User: What surface does this 69-residue minibinder cover on its target, Calcium-binding protein E from Dictyostelium discoideum?

Target: MSKVEAQIEKIFTSFDKDGDGNLSWDEVFSRMSSNSNIKDPLAATKSMFDHYNRDADTENLSIQEIREVLMSKKIKQDLIRTEKALRSKVKDFRKKYDTDNDGVVTFDEMYQLYLKDPDFDEEDDELSAEEREKAKCRRAKSSCRYFFSAVDKDKNDKLSYLEIHEYLKKHPEFDLGPSQ

Starting binder: SEKEENEEIISKIKSYVEYFEKKGLEGSPTAELIKRLYFAAEFFAPSNELLKSILSLAQEIMKEFLEEE

Co-folded model of the target and the binder:
Amino acid sequence: MSKVEAQIEKIFTSFDKDGDGNLSWDEVFSRMSSNSNIKDPLAATKSMFDHYNRDADTENLSIQEIREVLMSKKIKQDLIRTEKALRSKVKDFRKKYDTDNDGVVTFDEMYQLYLKDPDFDEEDDELSAEEREKAKCRRAKSSCRYFFSAVDKDKNDKLSYLEIHEYLKKHPEFDLGPSQ
Amino acid sequence: SEKEENEEIISKIKSYVEYFEKKGLEGSPTAELIKRLYFAAEFFAPSNELLKSILSLAQEIMKEFLEEE
């Protein structure tokens, strides 16, 4: 890695005249064009900027972002562990709620499992059994609808893998759902 | 030759990018890391030493990711 770091610095220093750790579009395109293994230098240049220029407010390619990817083994390992944990959470979510294993979770599938969760039980002894059941159904349906409002972006009453993944990424505490 | 080895290295990293596309995982953090390594490999070619280092890192990432499966 120290040899890799030195070579990266050498390349960027030769192209980065003002020493701010950035390369312009023209400098990247010139580099890509000089590489005979690249069939489409324009497309390769665009891809570099699309994938490394995340802040979108600069016209330059940042050596610091490239260096971070290439040099920080710990950051890469932390990202892999986070992705593994997130994949595991999505698998557990789908195992619990995707009862027909078709890759989506429907409102009805999730609602039926909410109805089996004692956390939605009404415990008021002064209510009749019918009144307690109606309260449970109302509470379970409202909770399920609230969750779908947050996750179901295209409002089709189905949760795709990507919708679940995106939601769980933003809510690492989700493990607070129905529990025994 | 180094030129042929460099082409093989870039192609192998590209196959990892394609793995995530086939699995529908393009938006994941791991897929983004692999894409960045692929585009860096294209940029830093023809440096064989840099390409070997980038490949080694991509392989390490793929190994850890695939251990779940």

Expert: The site is mostly helical, mixing hydrophobic side chains with polar and charged ones, though the starting binder has no reliable placement on it. All structures and outcomes here are computed predictions, with no binding measured.

User: Does mutating the binder's lysine 3 to leucine, proline 29 to lysine and arginine 36 to aspartate make the association less stable?

Expert: No, predicted stability is equally poor. Neither version docks convincingly, so there are no contacts to compare, and the starting design remains the current lead.

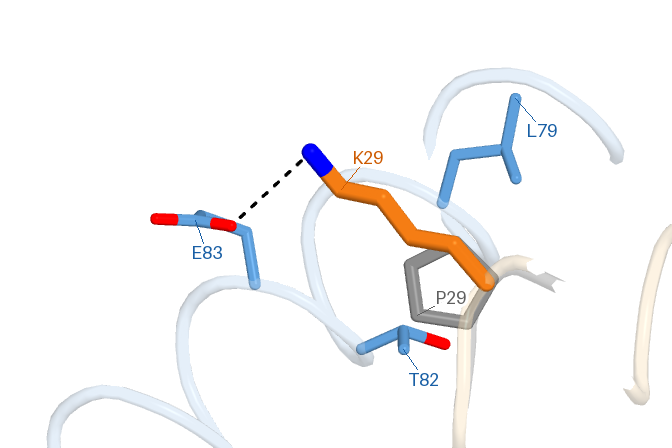
Proline 29 to lysine near target Leu79, Thr82 and Glu83, with the old binder overlaid on the new pose (old side chain gray, new orange, target residues blue). Dashes in these pictures mark polar contacts in a single prediction; the discussion ignores those that don't recur across predictions.

User: Does the mutant with glutamate 7 to asparagine, phenylalanine 39 to glutamate and phenylalanine 43 to isoleucine retain less affinity than the current lead?

Expert: No, predicted affinity is just as poor. It gives up aromatic rings on helix 2 without finding a definite position, and is set aside.

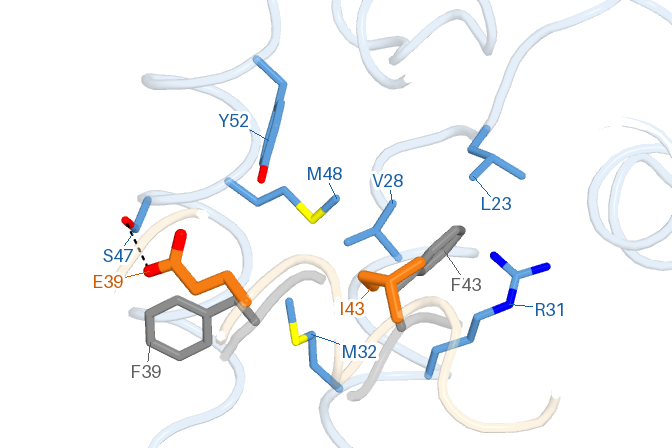
Phenylalanine 43 to isoleucine and phenylalanine 39 to glutamate, with target Val28, Met32 and Met48.

User: Should I order arginine 36 to glutamine, phenylalanine 39 to glutamate, glutamate 42 to tyrosine and leucine 57 to tyrosine? Is binding better or worse?

Expert: Neither; it is predicted to be equally poor. Placement is still uncertain, so the starting design stays.

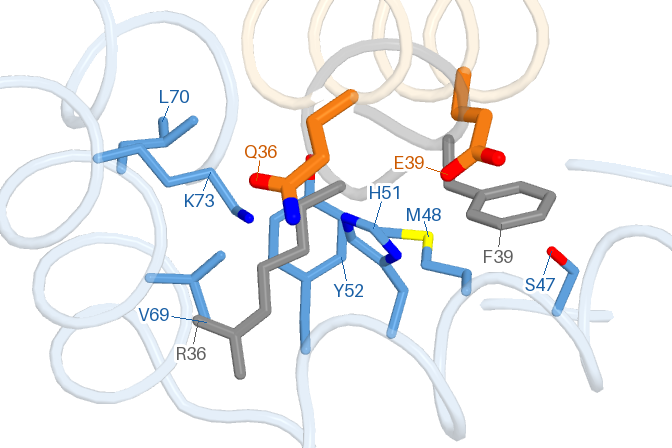
Arginine 36 to glutamine and phenylalanine 39 to glutamate, with target Met48, His51 and Tyr52.

User: Would you expect lysine 3 to histidine, leucine 25 to glutamine and isoleucine 61 to glycine to destabilise the complex?

Expert: No, the complex is predicted to be stabilised, and this becomes the current lead. The binder now has a defined position, with its loop residue Gln25 hydrogen bonding to target Tyr161, which leucine's side chain cannot do. His3 only grazes target Asn37, and Gly61 target Ile80. The new bond may help, but no mutation is tested alone.

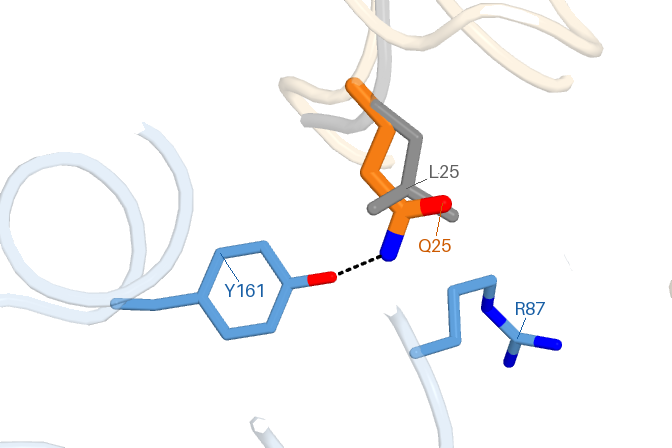
Leucine 25 to glutamine, with target Arg87 and Tyr161.

User: Is the mutant with arginine 36 to lysine, phenylalanine 39 to tyrosine, glutamate 42 to leucine and glutamate 68 to methionine expected to keep, gain or lose binding?

Expert: It is expected to gain binding, and all four carry forward. Leu42 rests against target Met32 and Ile38, hydrophobic residues that glutamate hardly reached. Lys36 keeps arginine's contacts with target His51 and Tyr52, adds Val69, and no longer sits close to the target's like-charged Arg54. Tyr39 adds a hydrogen bond to target Ser47, while Met68 trades a salt bridge with target Lys84 for packing along Glu83, Lys84 and Arg87. Better nonpolar packing plausibly contributes.

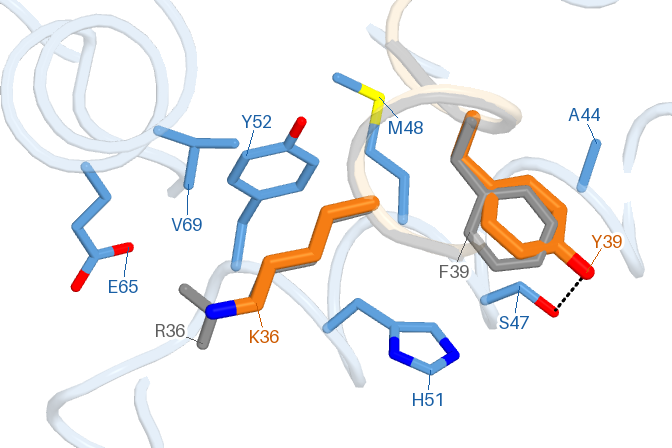
Arginine 36 to lysine and phenylalanine 39 to tyrosine, with target Ser47, His51, Tyr52 and Val69.

User: Does histidine 3 to lysine make the association less stable?

Expert: No, modelled stability is about the same, so His3 stays. Histidine brushes target Asn37 and lysine brushes target Ser36, suggesting that this helix 1 position contributes little.

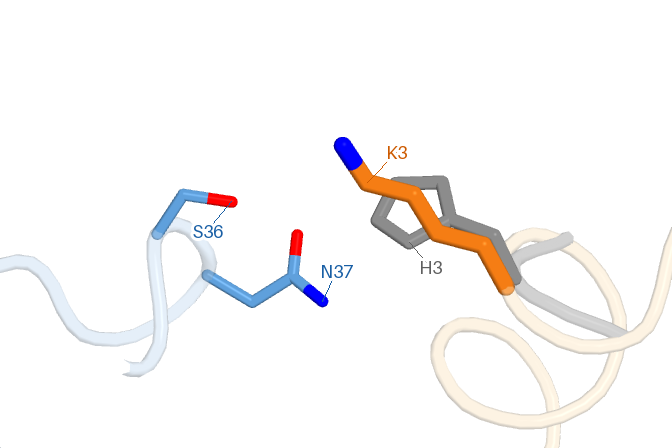
Histidine 3 to lysine, with target Ser36 and Asn37.

User: Does the mutant with glycine 24 to isoleucine, serine 28 to tyrosine and threonine 30 to histidine retain less affinity?

Expert: Yes, it is predicted to retain less and is dropped. The larger loop residues pack around target Leu162, but His30 meets target Ile80 in place of threonine's backbone hydrogen bond to Glu83. Binder Phe65 also leaves target Glu83 and Arg87. Those losses may outweigh the added packing.

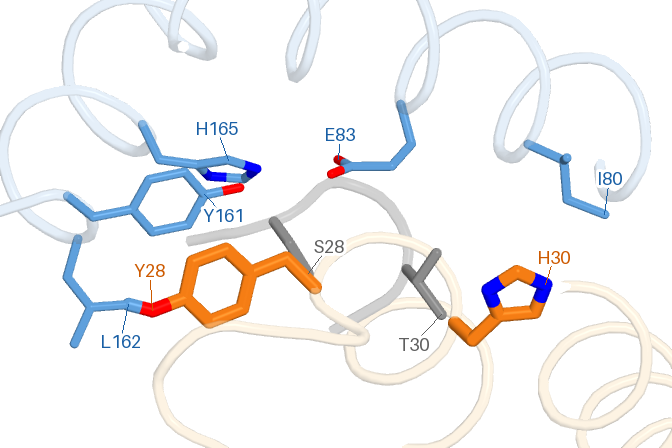
Serine 28 to tyrosine and threonine 30 to histidine, with target Ile80, Glu83, Tyr161 and Leu162.

User: I'm considering proline 29 to isoleucine, threonine 30 to leucine and phenylalanine 65 to glutamate. Is binding better or worse?

Expert: Far worse in the prediction, so the current lead stands. Previously Pro29, Thr30 and Phe65 all touched target Glu83; now the binder cannot be placed reliably. A new negative charge near that glutamate could be unfavorable, but the cause is not isolated.

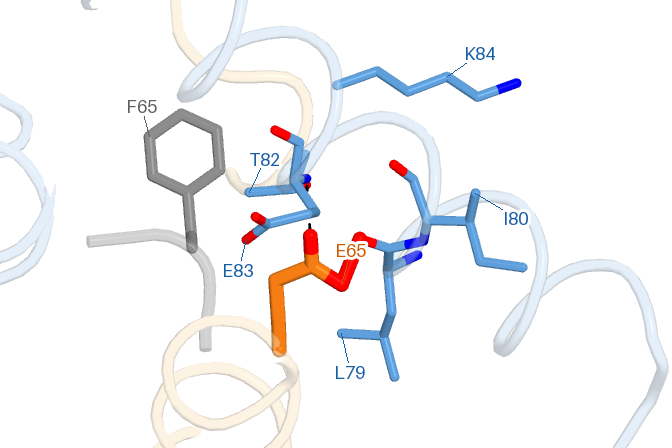
Phenylalanine 65 to glutamate, with target Ile80, Glu83 and Lys84 and the old binder overlaid on the new pose.

User: Would you expect glycine 27 to asparagine, glutamate 60 to tryptophan and glutamate 64 to tryptophan to destabilise the complex?

Expert: No, it is predicted to be slightly stabilised, making this the current lead. The helix 3 tryptophans together cover target Lys76, Leu79, Ile80 and Glu83, where the glutamates reached only Lys76 and Ile80. Broad rings probably suit this partly hydrophobic face. Asn27 keeps glycine's backbone hydrogen bond to target Lys169.

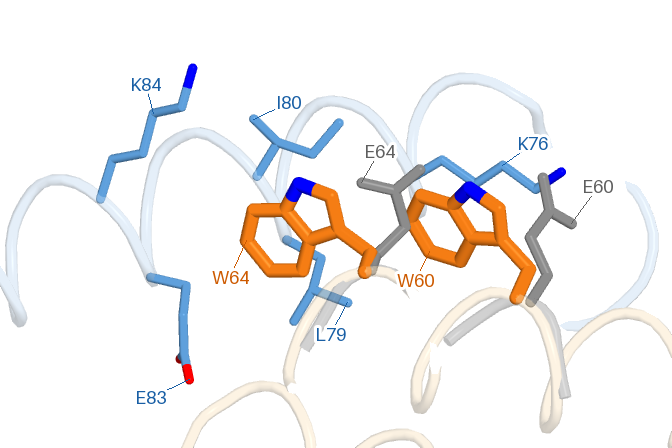
Glutamates 60 and 64 to tryptophan, with target Lys76, Leu79 and Ile80.

User: With proline 29 to tyrosine, tyrosine 39 to isoleucine, serine 47 to tyrosine and leucine 50 to asparagine, is binding kept, gained or lost?

Expert: A large loss is expected, so none is retained. Polar Asn50 gives up leucine's packing against target Val4 and Gln7, though it gains a backbone hydrogen bond to the latter. Binder Thr30 also loses a hydrogen bond to target Glu83. The other new side chains make wider contacts, apparently without compensating.

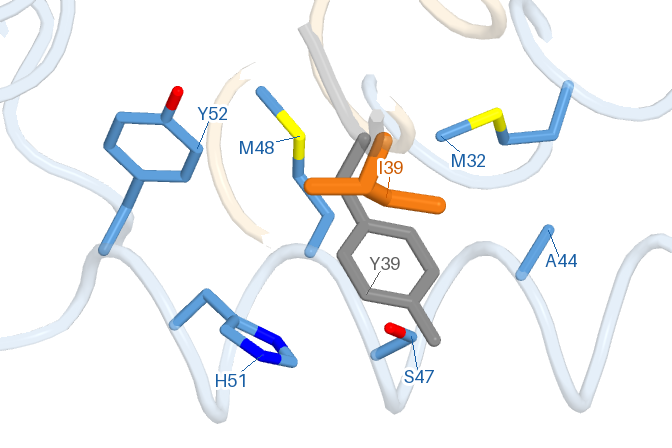
Tyrosine 39 to isoleucine, with target Met32, Ser47, Met48 and Tyr52.

User: Do lysine 23 to isoleucine, proline 29 to glutamate and phenylalanine 43 to leucine make the association less stable?

Expert: Yes, far less stable as modelled, and the mutant is discarded with no dependable pose. Binder Phe43 occupied a pocket formed by target Phe12, Leu23, Val28, Arg31, Met32 and Met48, which leucine may underfill. Glu29 could also repel target Glu83. Binder Lys23 had no lasting contact to lose.

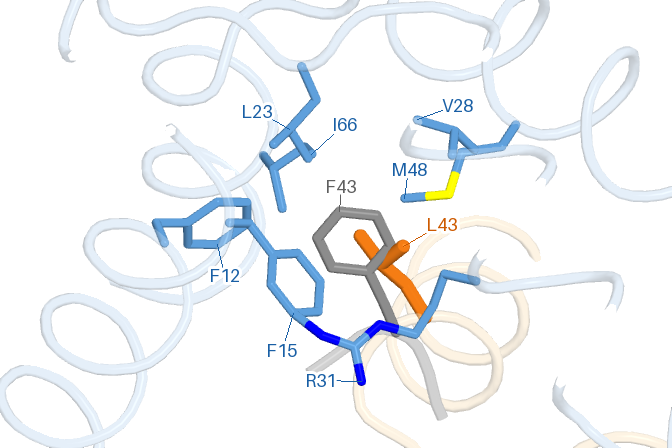
Phenylalanine 43 to leucine, with target Phe12, Leu23, Val28 and Met48.

User: Does the mutant with serine 28 to arginine, phenylalanine 44 to valine and tryptophan 60 to tyrosine retain less affinity?

Expert: Yes, far less by prediction, and the current lead stays. Phe44 nestled among target Ile8, Ile11, Phe12, Ile66 and Leu70; of these, valine reaches only Ile11. Tyr60 loses target Leu79 and Ile80. Arg28's new salt bridge to target Glu83 seems unable to offset the reduced hydrophobic coverage.

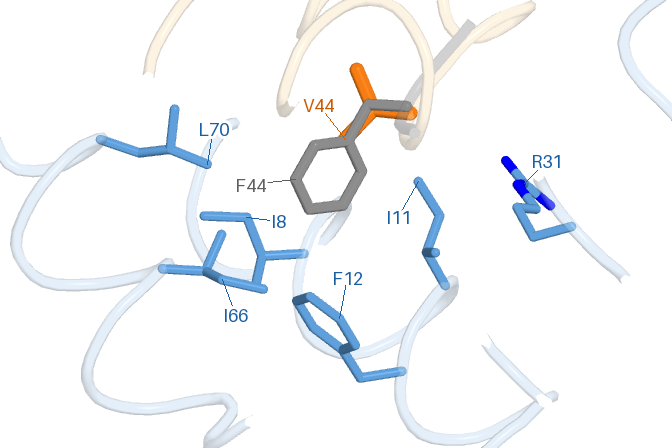
Phenylalanine 44 to valine, with target Ile8, Ile11, Phe12 and Leu70.

User: If I order phenylalanine 44 to tyrosine, will binding be better or worse?

Expert: Neither; predicted binding is about the same, so Phe44 stays. Tyrosine preserves most of the packing and hydrogen bonds to the backbone of target Ile8. The ring seems to matter more than the hydroxyl.

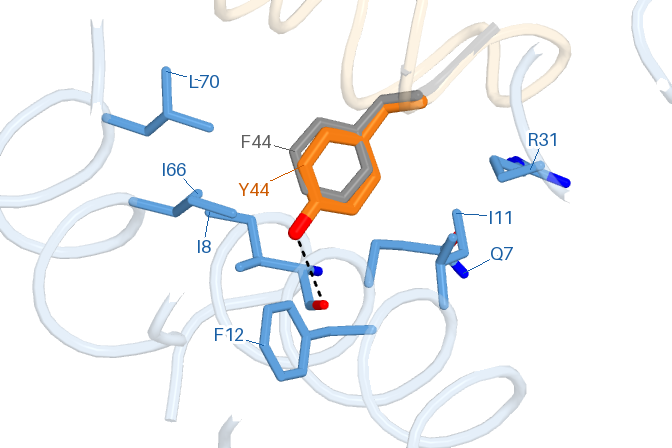
Phenylalanine 44 to tyrosine, with target Ile8, Ile11, Ile66 and Leu70.

User: Would you expect proline 29 to glutamate, alanine 40 to phenylalanine and glutamate 49 to tyrosine to destabilise the complex?

Expert: Yes, severe destabilisation is predicted, and the mutant is dropped. No clear pose remains to explain it. Ala40 lightly touched target Met48, Tyr52 and Leu70, where a ring may not fit. Glu29 might again repel target Glu83, and the binder gives up Glu49, which lay against target Gln7.

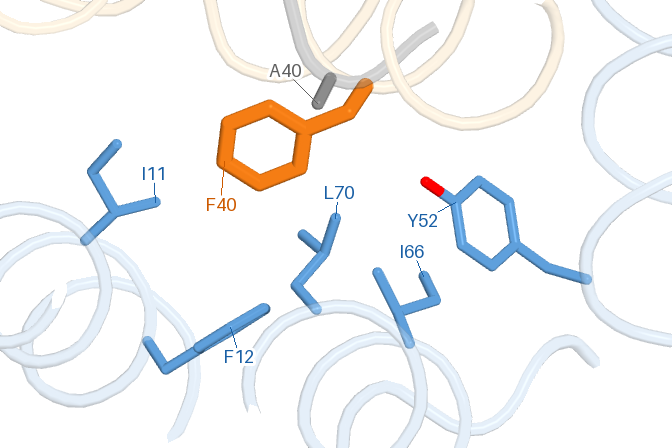
Alanine 40 to phenylalanine, with target Tyr52, Ile66 and Leu70 and the old binder overlaid on the new pose.

User: Should histidine 3 to lysine, proline 29 to isoleucine and leucine 50 to isoleucine keep, gain or lose binding?

Expert: A gain is expected, and this becomes the current lead. Ile29 keeps proline's contacts with target Thr82 and Glu83 and reaches the hydrophobic Leu79 and Leu86, a plausible benefit. Ile50 holds target Gln7 and Ile8 but loses Val4, while Lys3 skims target Asn37. The earlier loss involving Ile29 therefore probably reflected its accompanying mutations or background.

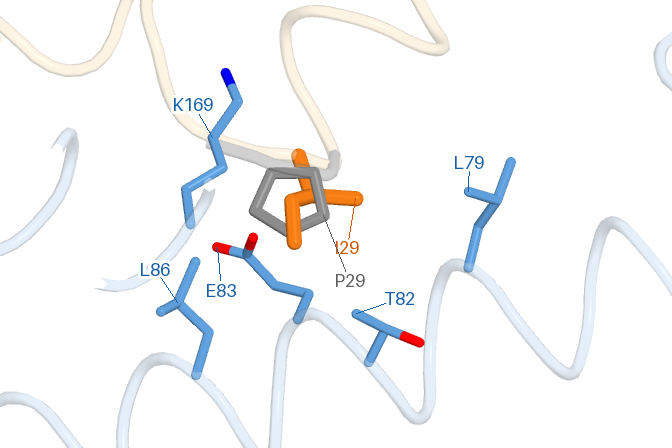
Proline 29 to isoleucine, with target Leu79, Thr82, Glu83 and Leu86.

User: Do glutamate 7 to glutamine, isoleucine 29 to phenylalanine, alanine 40 to leucine and alanine 45 to histidine make the association less stable?

Expert: Yes, computed stability falls sharply, so none is kept. Glu7 had hydrogen bonded to target Asn37, and Ala45 had a backbone bond to target Arg31. Extra bulk at binder positions 29, 40 or 45 may cause crowding, but the mutant's placement is too uncertain to tell.

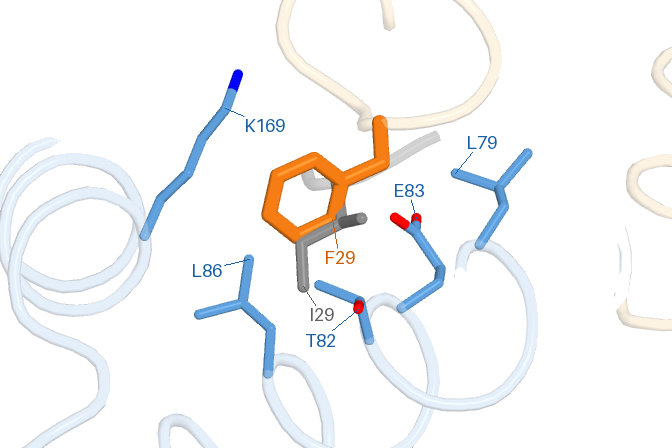
Isoleucine 29 to phenylalanine, with target Leu79, Glu83 and Leu86.

User: Does the mutant with isoleucine 29 to proline, lysine 35 to alanine and phenylalanine 65 to valine retain less affinity?

Expert: No, predicted affinity is about the same, and the current lead stays. Ala35 still touches target His51, but Pro29 leaves the patch around target Leu79, and Val65 loses target Arg87. Despite some new packing elsewhere, the contacts do not readily explain the tie.

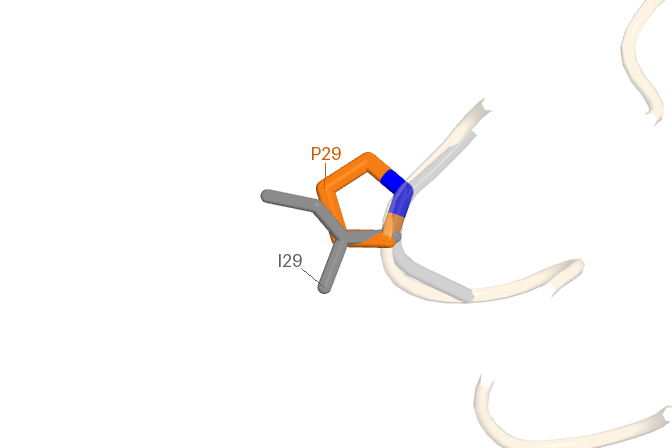
Isoleucine 29 to proline, with the old binder overlaid on the new pose and no target residue near enough to draw.

User: I'm deciding whether to order tyrosine 39 to valine. Does it bind better or worse?

Expert: Better; predicted binding improves, and valine is adopted. Both side chains contact target Ser47, Met48 and His51, so the ring appears unnecessary. Elsewhere, binder Thr30 gains hydrogen bonds to target Glu83, and binder Glu32 swaps a hydrogen bond with target His51 for a salt bridge with target Lys169. The smaller residue may let helix 2 settle more favorably.

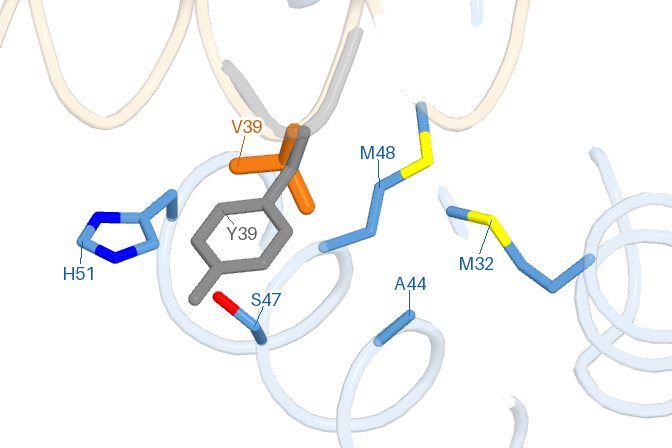
Tyrosine 39 to valine, with target Ser47, Met48 and His51.

User: Would you expect lysine 36 to tyrosine, leucine 37 to tyrosine and alanine 45 to aspartate to destabilise the complex?

Expert: Yes, it is predicted to be greatly destabilised, with no trustworthy pose. Lys36 lay against target His51, Tyr52 and Val69, and Leu37 just reached target Tyr52, Val69 and Leu70. Tyrosines may crowd that space, or Asp45 may disturb the backbone bond to target Arg31. The current lead stands.

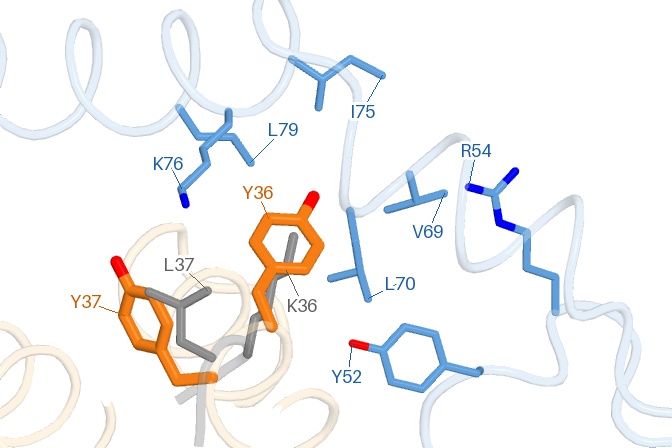
Lysine 36 and leucine 37 to tyrosine, with target Tyr52, Val69 and Leu70.

User: Which design is best overall?

Expert: The one that gained Val39, with a confidently modelled interface and far better predicted binding than the start: SEKEENEEIISKIKSYVEYFEKKGQENSITAELIKKLYVAALFFAPSNEILKSILSLAQWGMKWFLEME

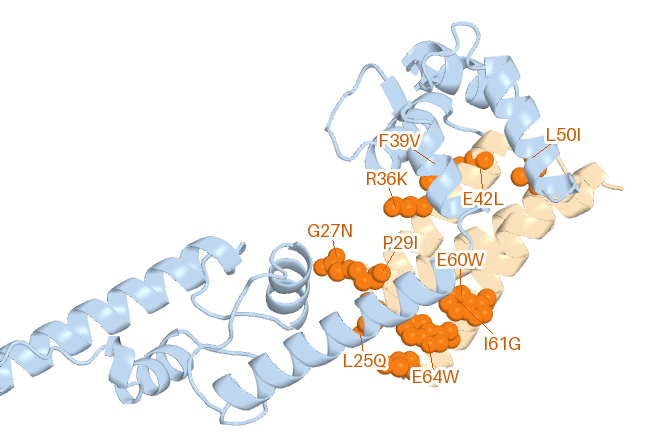
The final complex, target pale blue and binder pale orange, with side chains that differ from the start as orange spheres.

User: What does this target want from a binder?

Expert: The predictions favor a hydrophobic face on helix 2: Phe43 in the pocket around target Val28 and Met48, phenylalanine or tyrosine at 44 beside target Ile8 and Ile11, Leu42 against target Met32, and compact Val39, the only gain traced to a single mutation. Binder Ile29, Trp60 and Trp64 cover the area around target Leu79, although proline at 29 can be tolerated, and Ile50 meets target Ile8.

Around this core, the favored design pairs binder Thr30 with target Glu83, Glu32 with target Lys169, and Lys36 with target Tyr52. The predictions disfavor mutants that shrink binder positions 43 or 44, enlarge Ala40 or Ala45, put glutamate at 29, or place tyrosines at 36 and 37, though each of these warnings rests on mutations made in combination.